The target was an archaeal PUA domain protein.

Target sequence: MRVVVADEAVPFVRDGRSAFAKHVVAVDDAIRPFDEVLIVDRFDNLIGTGKALLSACEITSFMRGVAVDVRSGTGGN

Starting antibody Fv, with VH and VL each numbered sequentially: VH: QVQLVESGGGVVQPGRSLRLSCAASGFTISLYDMHWVRQTPDRGLEWVAIITDFSGKTFYADSVKGRFTISRDNYKNTLYLQMNSLRAEDTAVYFCARDPDPNSDSFPMAYWGQGTLVTVSS VL: DIQMTQSPSTLSASVGDRVTITCRASQSIGNDLAWYQQKPGKAPKLLIYKASTLQTGVPSRFSGSGSGTEFTLTISGLQPDDFVTYYCLQERNGLTFGQGTKVEIK

Folding the sequences together gives this model.
């Protein structure tokens, strides 16, 4: 399952920093809290992985909060 | 130095439209969450709208949803509030405000303009 | 929607007094609460964020505490400029101000 972030947030996620709900531009509808997710840019390039902290509905509707607790960013590889 | 200057307030009749502007200086507007907040003597402070940093997602208070539109022009470094179908209860001083840090989840509005008065009267 | 109830609505005190203003949230907001000061004719000024963190340049006589649903702003040793209005703001889900507390000189 995928979470797509805005271009400006990509460097922060690649560096292993959490993805905020306000920076998510697209999300798979089936995502639930604690699901393992892939974080991608708008071109579907993998930029990190982590655990969803919000459902897809919450990620879309919340103006604040951590959407994905990033476990690993792709900055180093 | 961070500065926000609102303009465009005035007296309008119910059902009319008005566009507020907030000129930003000392920072790049698209790097921060930007808000509109309004105030009346009897209802106090009421948050109106946000446009988020980077992605530019917009969110509105229920009282204005469908009538007001927040937007920004990154070239002019200016925030806008388009107010349509104005009602008497929209009469207020309107402030623009900025969150304290870029790419941050947790800080409230730290920088405010001086406000601009909107009066909607029949 | 999260409602914020601020108390008291008006508070009378003297210079040098210690005063406490309370905000209660209708549901848990963790520590996502800020306190603002507003002088007549001016924009609100941020005092405290994340319930207890003092904003840069704010005097240390201001302090905040609380979590969950109950929060306090404490002013230790009131100064003449402190006799103004104070608002809390929750930022957990949406943004909601309390109705304000006016601090008046007695």

All structures and binding effects described here were computed predictions, not measurements.

## Step 1: Three loops

Per the model, VH K57E/F59L/N103W with VL N93V probably impaired recognition. The variant could not be placed reliably, leaving its contacts unknown. In the parent sequence, VH K57 hydrogen-bonded to the backbone of target A21 and V24, VH F59 lay against target F62 and M63, and VH N103 met target F12 and H23. The starting sequence was retained.

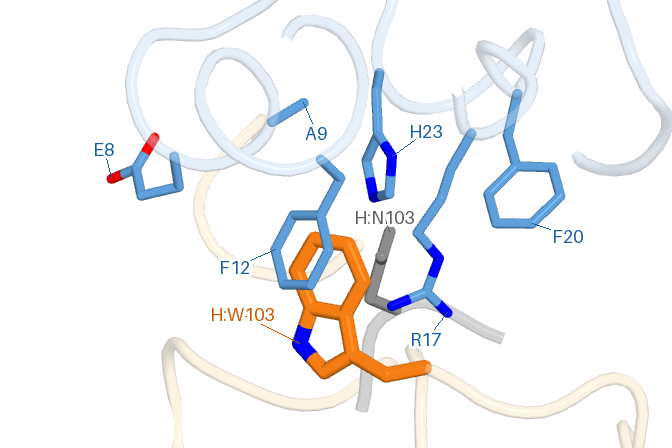
VH N103W, overlaid on the parent pose, near target F12, R17 and H23 (old side chain gray, new orange, target blue). Throughout, dashed lines are the polar contacts of just the one model drawn; some don't hold up in repeat predictions, and the text doesn't count them.

## Step 2: CDR-H2

The VH D53S variant was predicted to bind far better and became the parent sequence. Serine gave up a salt bridge with target K22 but hydrogen-bonded to target H23 through both backbone and side chain. VH S55, K57 and N103 gained contacts with target H23, I59 and R17, respectively. The smaller, neutral residue may have let the loops settle more closely.

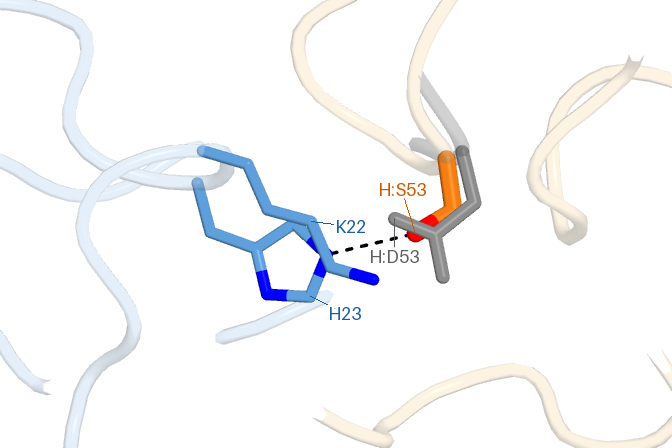
VH D53S beside target K22 and H23.

## Step 3: CDR-H2, H3 and L3

The binder with VH I50T/T52P/S106D and VL E91Y was expected to bind far less avidly than its parent. VH T50 and P52 still met target M63 and K22, but VL Y91 exchanged a backbone hydrogen bond to target R64 for packing. VH F54 and S55 lost contacts, possibly because proline distorted their loop.

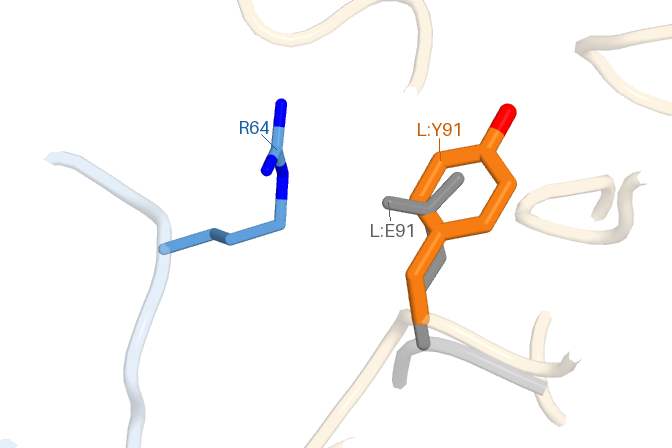
VL E91Y beside target R64, with the parent overlaid on the new pose.

## Step 4: CDR-H1 and H3

The VH D33E/S106N change decreased predicted affinity. The longer acid kept the salt bridge to target K22, and VH position 106 still only grazed target R64. VH P102 gained a backbone hydrogen bond to target K22, while VH N103 lost hold of target R17 and F20, suggesting an unfavorable shift in CDR-H3.

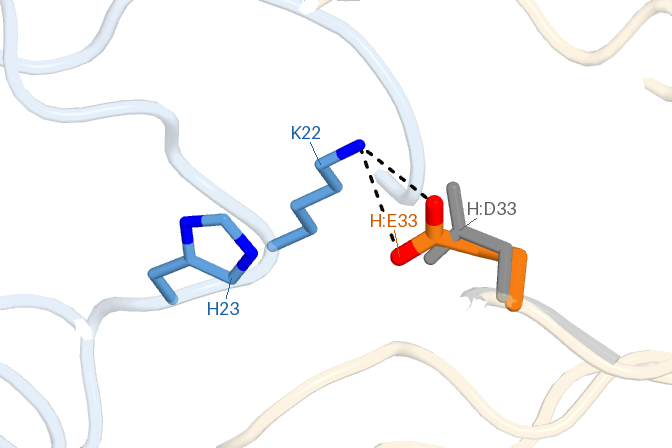
VH D33E beside target K22 and H23.

## Step 5: CDR-H3 and L2

In the model, VH S104D with VL K50L probably weakened recognition. Leucine removed a positive charge near target R64, in principle a relief. However, VH D104 lost serine's backbone hydrogen bond to target K22, which may have cost more.

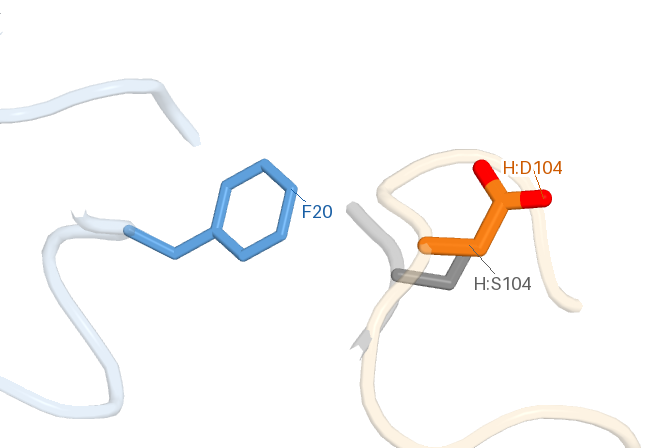
VH S104D beside target F20.

## Step 6: Both ends of the site

The variant combining VH S30G/P102Y/N103D and VL E91D was dropped, with far worse predicted binding. VH Y102 reached target F12, and the new aspartates at VH 103 and VL 91 formed salt bridges with target R17 and R64, respectively. Yet VH position 103 stopped packing against target F12 and F20, and VL D32 against target R64. The ion pairs apparently did not compensate.

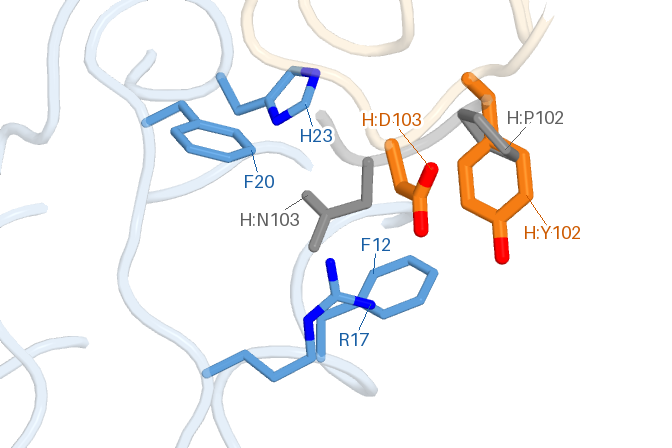
VH N103D/P102Y near target F12, R17, F20 and H23.

## Step 7: CDR-H2 and H3

With VH T52N/S53D/N103D/D105N, the binder was expected to bind far less avidly. VH D53 regained its salt bridge to target K22 but lost the backbone bond to target H23. VH D103 no longer held target R17 or F20, and VH N105 lacked the backbone bond to target R64. Reversing step 2 plausibly contributed.

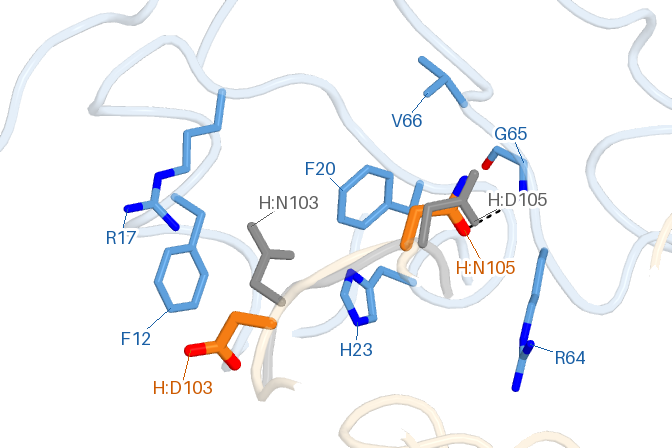
VH D105N/N103D near target F12, F20, R64 and G65.

## Step 8: All three VH loops

The VH L31I/S55I/N103R/S104D change lowered computed affinity. VH I55 spread over target A6, H23, V24 and V25, but both it and VH D104 lost hydrogen bonds to target K22. VH R103 also brought a positive charge near target R17. Broader hydrophobic contact seemingly could not offset these costs.

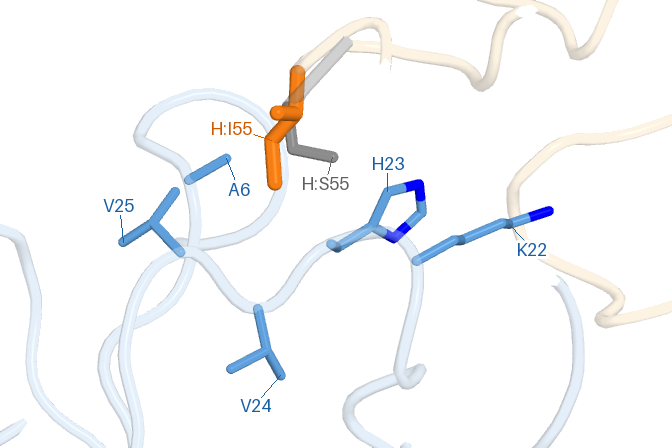
VH S55I beside target A6 and K22 to V25.

## Step 9: CDR-H2, H3 and L2

By the model's estimate, VH K57E/F59L/F107S with VL K50W severely impaired recognition. As in step 1, which shared VH K57E/F59L, no dependable pose emerged. Glutamate could not donate lysine's hydrogen bonds to backbone carbonyls, and two rings that had covered target M63 were gone. Either loss could have mattered.

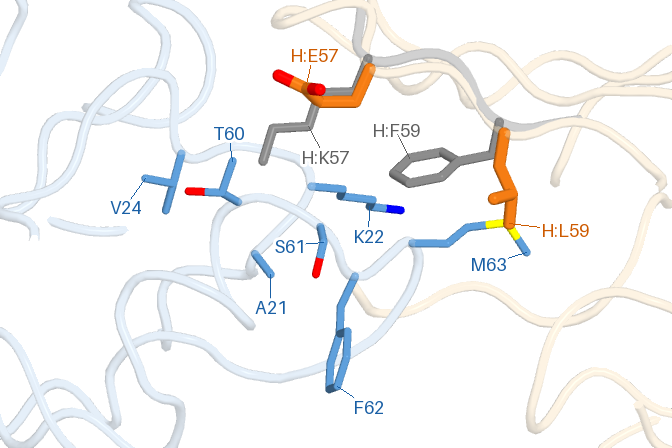
VH K57E/F59L, overlaid on the parent pose, near target A21, V24, F62 and M63.

## Step 10: CDR-H3 and L3

The VH D105N and VL R92N variant showed no clear gain or loss in predicted binding and was not adopted. VH N105 kept aspartate's packing on target F20 and G65 and its hydrogen bonds to target R64 and G65, so the charge appeared dispensable. VL position 92 remained marginal.

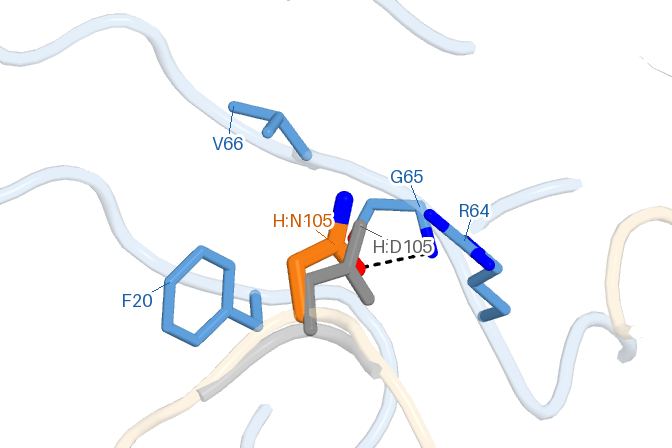
VH D105N beside target F20, R64 and G65.

## Step 11: CDR-H3

The binder with VH S104V was expected to bind less avidly than its parent. Its backbone bond to target K22 survived, and VH T52 and P102 added others. However, VH N103 lost its packing against target F20, as did VL D32 against target R64. This single change suggested that a branched, nonpolar side chain fitted less well than serine.

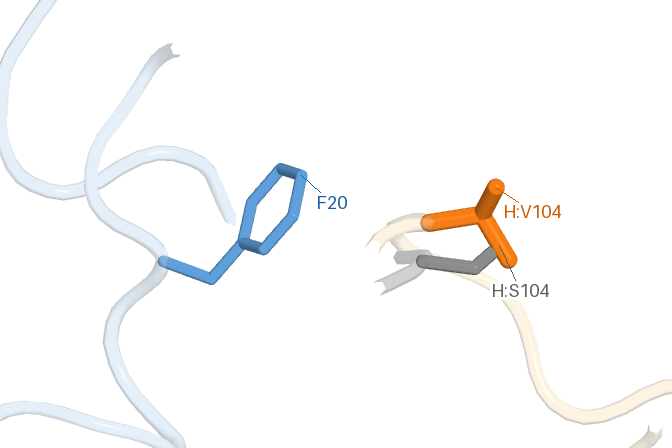
VH S104V beside target F20.

## Step 12: Around target R64

Together, VH D105N and VL D32T/E91D/R92N increased predicted affinity, and all were carried forward. VL T32 still lay against target R64 without the former salt bridge, and VL D91 lost its backbone bond there. In exchange, VL K50's positive charge no longer sat near that arginine, and VH F107 gained target K22. Comparison with step 10 pointed to VL D32T/E91D, at least in this combination, without separating the two.

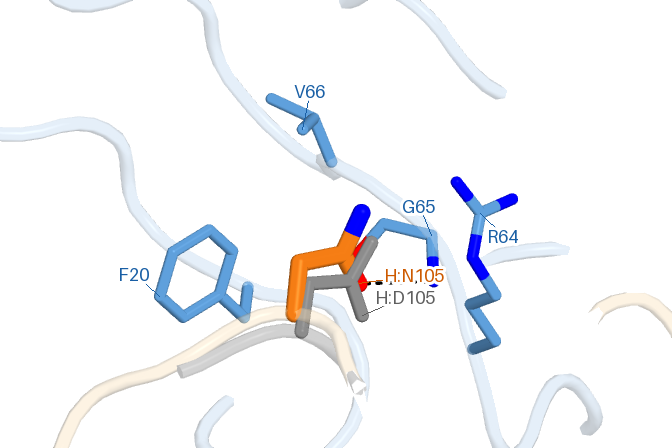
VH D105N beside target F20, R64, G65 and V66.

## Step 13: VH positions 102 and 106

According to the model, VH P102I/S106Y probably left recognition intact. VH I102 packed against target F12, VH Y106 brushed target R64, and VH N105 gained packing there. These additions brought no evident benefit, and the parent sequence stood.

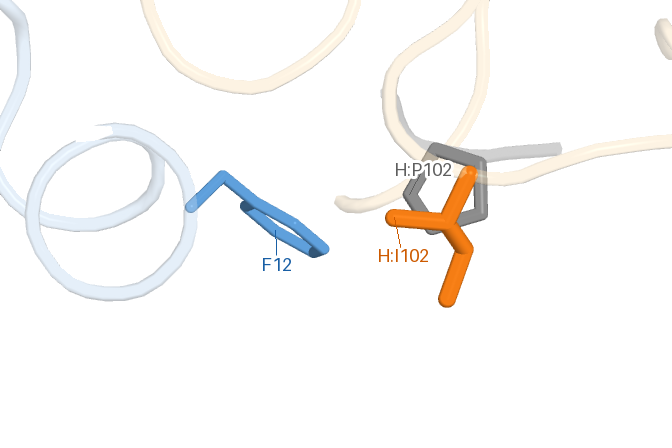
VH P102I beside target F12.

## Step 14: VH positions 99 and 106

The VH D99N/S106Y variant was predicted to bind better and became the parent sequence. VH position 99 made no lasting target contact before or after, and VH Y106 only skimmed target R64. VH N103 gained a hydrogen bond to target H23 and VH N105 packed against target R64, while VH W47 lost target M63. Given step 13, neutralizing VH D99 may have helped indirectly, although it was never tested alone.

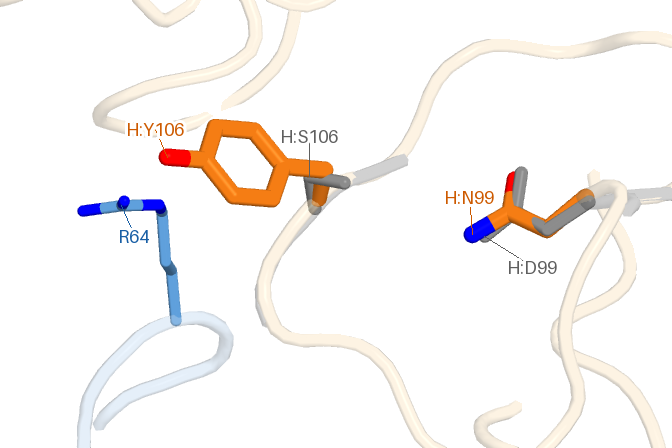
VH S106Y/D99N with target R64.

## Step 15: CDR-H2

The binder with VH S55T was expected to bind about as avidly as its parent, which was retained. Threonine preserved the hydroxyl, the hydrogen bond to target K22's backbone and the packing against target H23. VH N103 gained a bond to target R17 while VH K57 lost one to target I59, apparently an even trade.

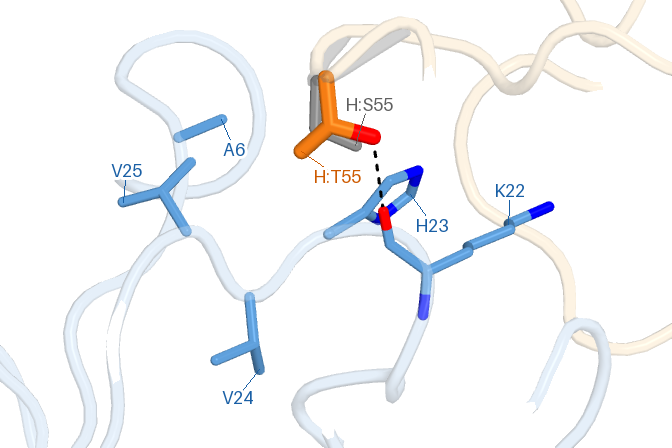
VH S55T beside target K22, H23 and V24.

## Step 16: CDR-H2 and H3

The VH F54H/K57E/N105D/F107D change sharply decreased predicted affinity, and the pose was too uncertain to read. VH F54 had covered target E8, A9, F12 and H23, and VH F107 target K22, M63 and R64. Making both polar probably sacrificed packing, and VH K57E again removed a hydrogen-bond donor.

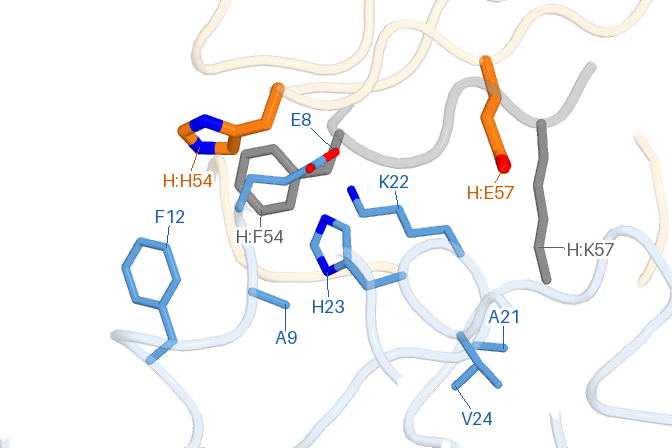
VH F54H/K57E near target E8, F12, K22 and H23.

## What the predictions favored

The best design came from step 14 and carried VH D53S/D99N/D105N/S106Y and VL D32T/E91D/R92N. It had a confidently modelled interface and was predicted to bind far better than the start.

Final sequence: VH: QVQLVESGGGVVQPGRSLRLSCAASGFTISLYDMHWVRQTPDRGLEWVAIITSFSGKTFYADSVKGRFTISRDNYKNTLYLQMNSLRAEDTAVYFCARNPDPNSNYFPMAYWGQGTLVTVSS VL: DIQMTQSPSTLSASVGDRVTITCRASQSIGNTLAWYQQKPGKAPKLLIYKASTLQTGVPSRFSGSGSGTEFTLTISGLQPDDFVTYYCLQDNNGLTFGQGTKVEIK

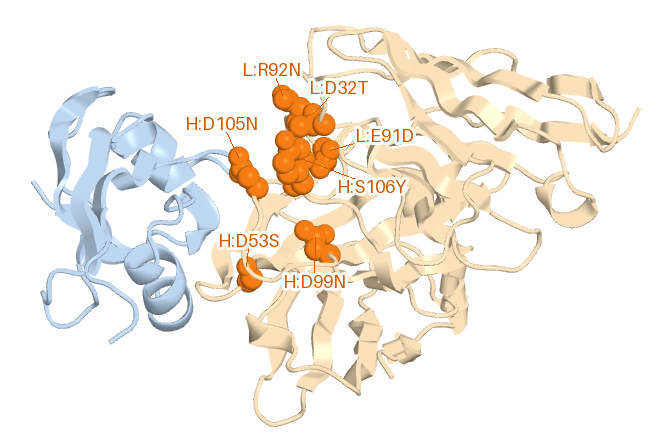
The final complex, with the target pale blue, the binder pale orange and changed side chains as orange spheres.

Around target K22 and H23, the predictions favored a salt bridge from VH D33 and small hydroxyl residues nearby: serine at VH 53 and 104, and serine or threonine at VH 55. VH K57 bonded to the adjacent target backbone. VH F54 covered target F12, while VH I50, F59 and F107 and VL L95 gathered around target M63. Neutral amides suited VH 103 and 105, which flanked target F20, and target R64 was held by packing and a backbone hydrogen bond without needing a salt bridge.

The predictions disfavored aspartate at VH 53 and valine at VH 104, both tested alone. More tentatively, because the changes came in groups, they argued against glutamate at VH 57, charge at VH 103 or 104, and loss of the aromatic rings at VH 54, 59 and 107. Overall, they favored close fit and backbone hydrogen bonds over additional ion pairs.